Side-chain recognition in a minibinder for a Cysteiniphilum GFA family protein

The surface covered by the binder combined strands bearing small and aromatic side chains, a loop of polar residues, and a phenylalanine-rich stretch near the C-terminus. It belonged to a GFA family protein from Cysteiniphilum, which the 63-residue minibinder met mainly through its second and third helices.

Target sequence: MPSSNMPQKVNCSCLCQRIRFSCDASKVAAFCHCSICQKSHGTPFAAQLSIKPQSLMIEYGEQYLKSYASSHDLLRIFCSHCGSRLYNISKDRQSYASVALSAIDNNNALFKIKAHVCTDTKAEYFQINDSIKQYPDFFGINRK

Starting binder: DDEERKAYRDALDEFEEFMEGDEPTLEEVEKYIKKLFKFAPNMEANFYKLQGIYLDILDEFGE

Folding the sequences together gives this model.
């Protein structure tokens, strides 16, 4: 019985505060250890929340948004001034979007981490010390 | 191509209809999601969308 999958409105900004936006986001994420997440975020792993793409609202600083097309169907958005990673969105802006946990201004107890995924490519310098379930790939898909 | 995208969308619709059933088990849900990943491995946004759907389901099952 689904009881906790209602989205929540989150307020987001970049490090330099030139960009402010909001979206309706899931309350559950995974720590993704794939090499794309490591390079894209500059961290040993990254976490993002799925969002309703139509809920994405740029409140301030749209001129500082810059994108990197990591594939034919996905854009990875960051601040052109400070480099902060902010959100990802499908090119049609309807199929998929997500927001980086690090972009959310008040990310304390609002989110649960339910899995480590892609641990086959986990950074060797990072050690997982929690009891959260680990997947070496994700249902047979290994994102190198 | 348009045929592959329709097949994936149809598979997603079928999955959503399955999830609206009375009492799907986690094992049944995982089986369906594995099928969906089969259709999506070449589309980056679809991979992340399916990952998000599965995480929401894990939370709902108390896992």

All structures and binding changes here were computed from modelled interfaces, not measured. Each step swapped one or two binder residues in the template, the best design up to that point, and was compared with it.

1. E30->V came out behind in the prediction. Neither side chain at this second-helix position held a steady contact with the target, so the contacts did not explain the loss. The starting design remained the template.

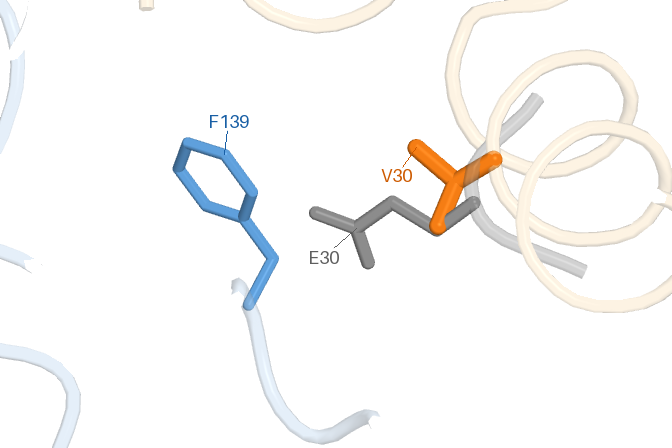
E30->V near target F139, with the old side chain gray, the new one orange and target residues blue. In every panel, a dashed line is a polar contact in that particular model; the text goes by what most predictions agree on, which may be fewer bonds.

2. G52->F was predicted to bind more tightly. The glycine, in the third helix, had only grazed target S50, whereas the ring lay against target A29, A30, Q48, L49, S50 and Y96. Binder L55 moved from those alanines to target K114 and A115. The phenylalanine probably filled a space over the strands that glycine had left empty, and it entered the template.

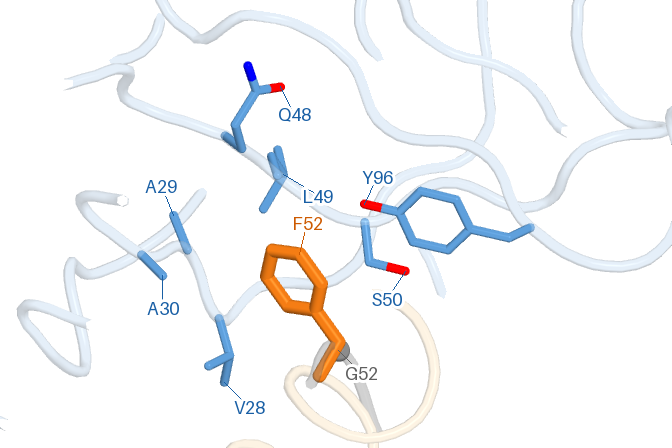
G52->F with target A29, A30, Q48, L49, S50 and Y96.

3. Y48->V with Y54->M fell far behind in the prediction. Binder Y48 had rested on target L74 and Y96 and hydrogen-bonded to R76, while binder Y54 had covered target F138 and F139. The variant could not be placed reliably on the target. Lost aromatic packing or valine's poor fit to a helix may have contributed, but neither swap could be singled out.

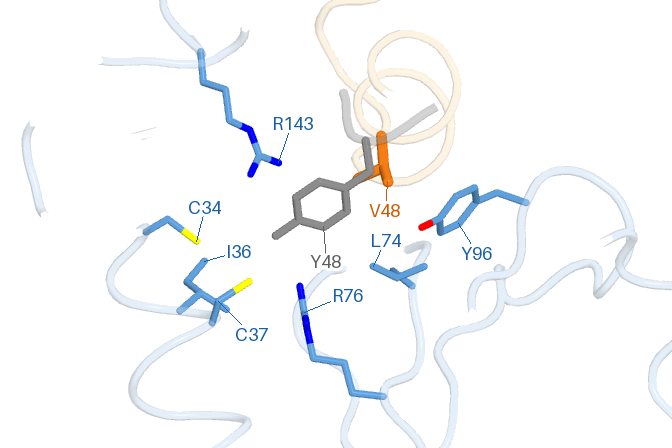
Y48->V with target L74, R76 and Y96.

4. Y48->Q left predicted binding about level. The glutamine gave up target L74 and R76 but lay against target Y96 and hydrogen-bonded to it, apparently an even exchange. An aromatic ring was thus dispensable here, although the template kept its tyrosine.

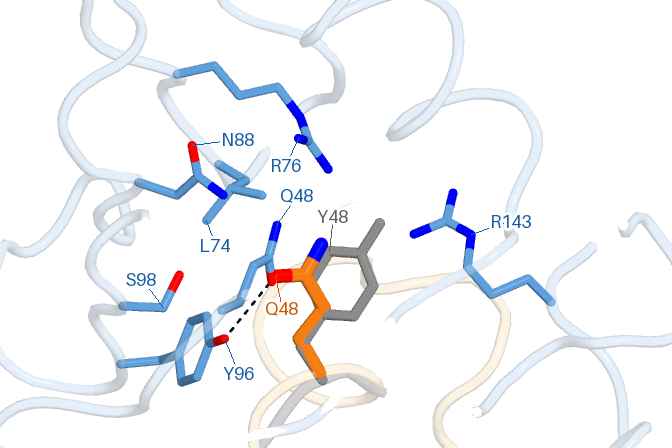
Y48->Q with target L74, R76 and Y96.

5. E63->N made little difference to the prediction and was not kept. Both versions of the binder's last residue hydrogen-bonded to target K114 through the backbone, a contact that needs no particular side chain.

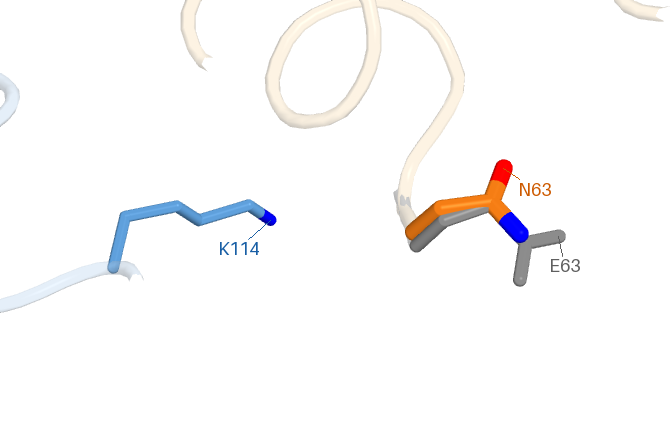
E63->N with target K114.

6. With L58->F and D59->Q, the binder was predicted to bind more weakly. The leucine had brushed target K114 and Y135, and the phenylalanine found no steady partner. The aspartate had touched target V28 and formed salt bridges with K112 and K114; the neutral glutamine merely leaned on K114. Losing the charge pairing was a plausible cost, though the swaps were not separated.

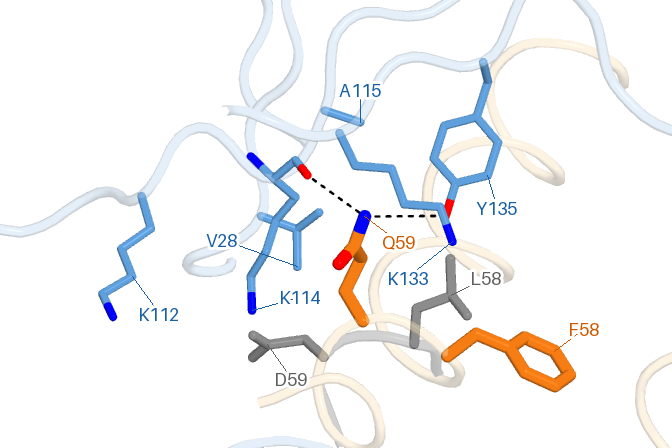
L58->F and D59->Q with target V28, K112, K114 and Y135.

7. E63->W finished roughly even in the prediction, leaving the template unchanged. The backbone hydrogen bond to target K114 persisted, and the indole added no contact of its own. Elsewhere, binder Y54 reached target Y135, while binder D59 lost its salt bridge to K114.

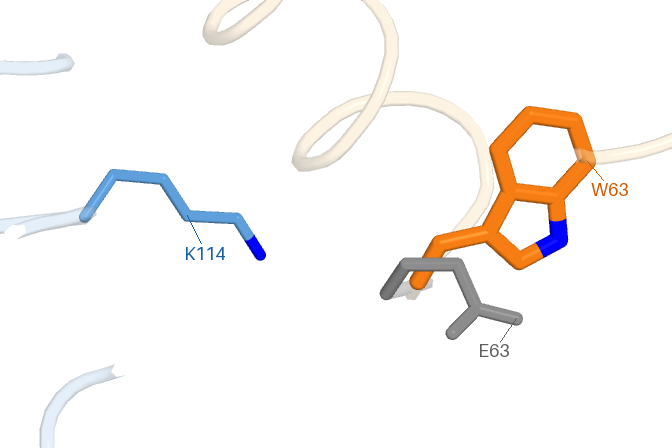
E63->W with target K114.

8. N42->H with A45->P was predicted to bind much more weakly. The loop asparagine had touched target K144, but the histidine held no lasting contact. The proline lay against target D73, L74, S90 and Y96, yet lacked the alanine's backbone hydrogen bond to D73. Binder E30, I33 and K34 also left target F139. Proline has no amide hydrogen to donate, which may explain part of this joint loss.

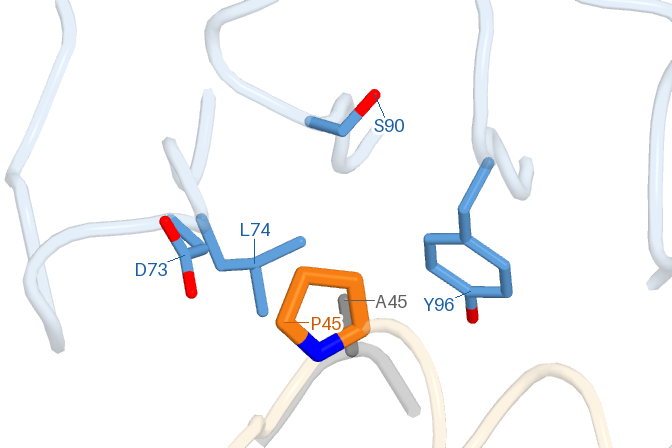
A45->P with target D73, L74, S90 and Y96.

9. F52->T came out behind in the prediction. Of the ring's broad footing on the strands, threonine retained only target S50, and binder A45 lost touch with target Y96. As with glycine, a small side chain seemed unable to fill the site, and phenylalanine stayed.

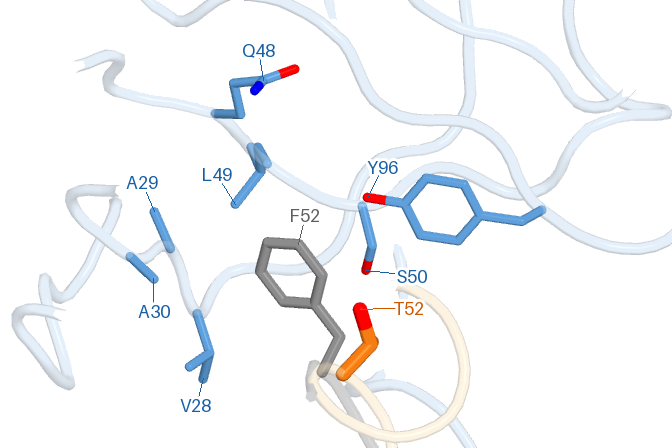
F52->T with target A29, A30, Q48, L49, S50 and Y96.

10. Predicted binding was weaker after N46->D and D56->M. Position 46, formerly in faint contact with target D73, now set a negative charge beside it. At 56, the aspartate had skimmed target S26 and V28, whereas methionine rested on N5 and V28. Binder F52 also lost target A29 and A30. Repulsion or disturbed packing could each have outweighed the methionine's contacts.

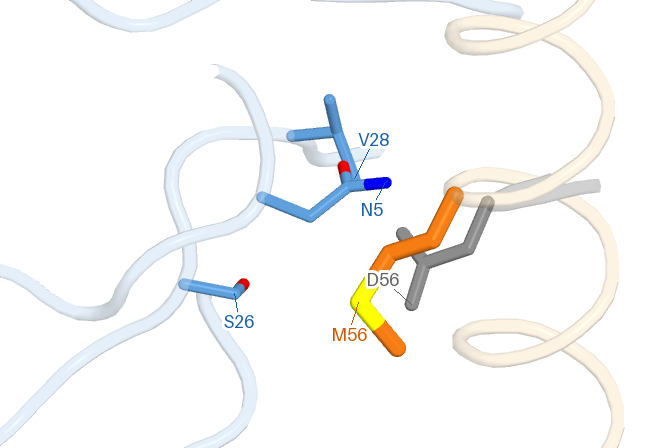
D56->M with target N5, S26 and V28.

11. P41->R with D56->E came out ahead in the prediction. The loop proline had made no steady contact; the arginine lay on target I141 and formed a backbone-to-backbone hydrogen bond with K144. Glutamate, one carbon longer than aspartate, turned glancing contacts into a hydrogen bond with target S26 and packing on V28. Either could have helped, and both entered the template.

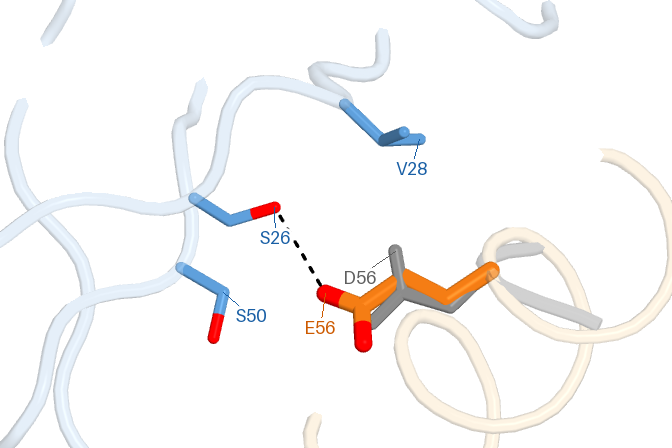
D56->E with target S26, V28 and S50.

12. I33->T with L55->M was predicted to bind more weakly. Threonine, like isoleucine, scarcely reached target F139. Methionine kept the leucine's contact with target K114 but exchanged A115 for A30, and binder K38 lost target I141. These modest shifts gave no clear cause, and the pair was dropped.

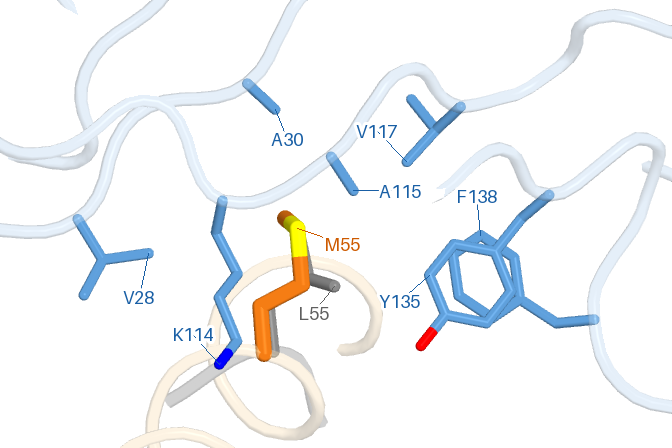
L55->M with target A30, K114 and A115.

13. For I33->M with Y48->Q, the prediction was tighter binding. The longer, flexible methionine settled on target F139, which isoleucine had only brushed. Glutamine again traded target L74 and R76 for a hydrogen bond to Y96. Its even result in step 4 hinted that methionine mattered more, but that test used an earlier template and M33 was never tried alone. Both swaps were carried forward.

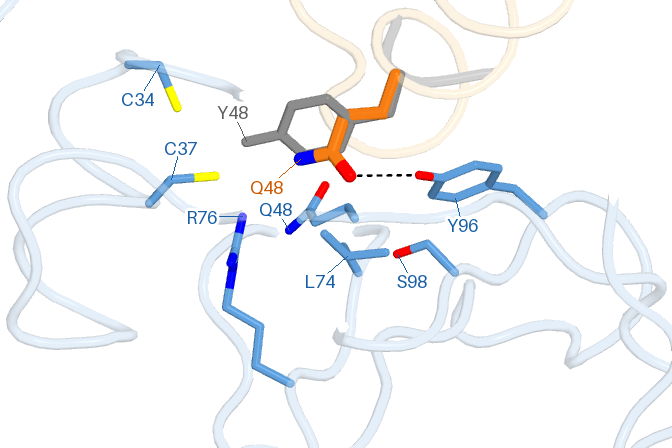
Y48->Q with target L74, R76 and Y96.

14. M19->L with K49->Y left the prediction about where it was, and neither was adopted. In the first helix, leucine made firmer contact with target M1 than methionine had. At 49, tyrosine kept the packing on target Y96 and reached M1, but lost the lysine's hydrogen bond to the backbone of S95. Contacts with a chain end that is probably mobile may have been worth little.

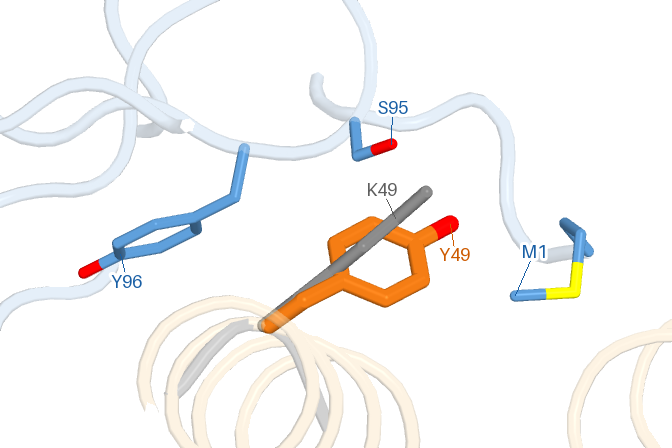
K49->Y with target M1, S95 and Y96.

15. G21->E was about neutral in the prediction and was not retained. This binder loop position made no steady target contact with either residue, so the added charge had no evident partner.

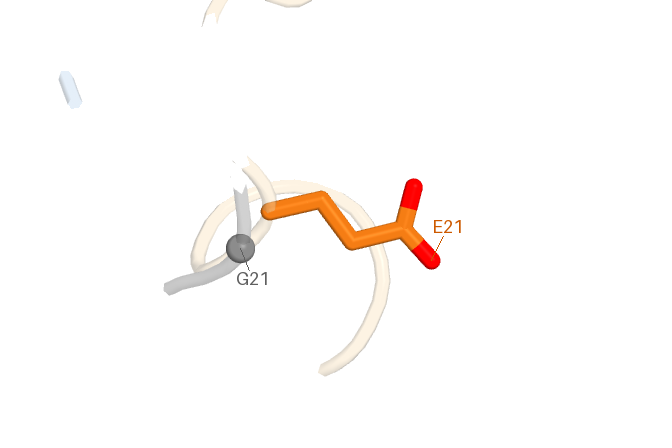
G21->E, with no target residue close enough to be drawn.

16. K49->Y alone drew about level with the template in the prediction. Tyrosine again kept target Y96 and surrendered the hydrogen bond to S95, while binder F15, E16 and I53 gained contact with target M1. The exchange brought no apparent advantage, and lysine stayed.

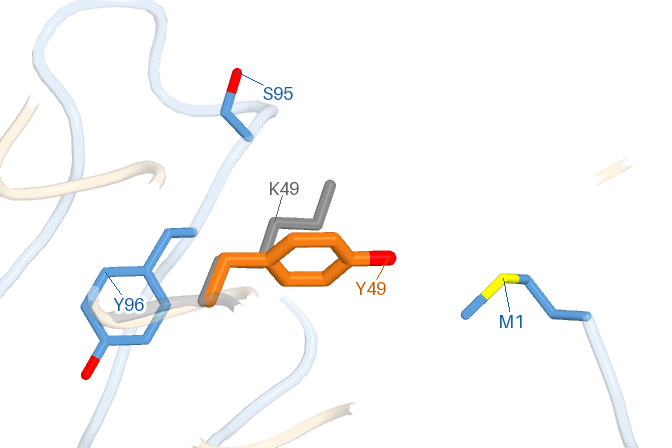
K49->Y with target M1, S95 and Y96.

The best design overall was the template from step 13, carrying I33->M, P41->R, Y48->Q, G52->F and D56->E. Its interface was modelled with confidence, and it came out far ahead of the starting design in the prediction.

Final binder: DDEERKAYRDALDEFEEFMEGDEPTLEEVEKYMKKLFKFARNMEANFQKLQFIYLEILDEFGE

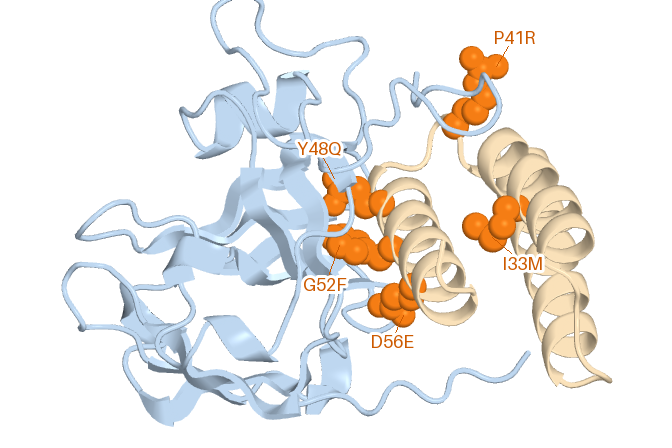
The final complex, with the target pale blue, the binder pale orange and the side chains that differ from the start as orange spheres.

The predictions most clearly favored a large hydrophobic side chain at binder position 52, where phenylalanine covered the target strands around A29, A30 and S50 and came out ahead of glycine and threonine. Binder M33, F37, F47 and Y54 supplied nonpolar packing along target F138, F139 and I141, and binder L55 lay on target K114 and A115, though none of these was tested alone.

Around this packing, the favored design matched polar groups to the target. Binder E44, never varied, hydrogen-bonded to target S70 and S71 and paired with R76. Binder A45 offered its backbone to target D73, E56 reached target S26 and S50, D59 paired with target K114, and R41 lay along the target's C-terminal tail. Position 48 accepted tyrosine or glutamine against target Y96, and position 49 lysine or tyrosine, while the swaps at 21 and 63 mattered little.

The predictions argued against a small residue at 52 and, for unclear reasons, valine at 30. More tentatively, since the evidence came from paired swaps, they disfavored proline at 45, an acid at 46 beside target D73, loss of the charge at 59, and replacing the tyrosines at 48 and 54 together with valine and methionine.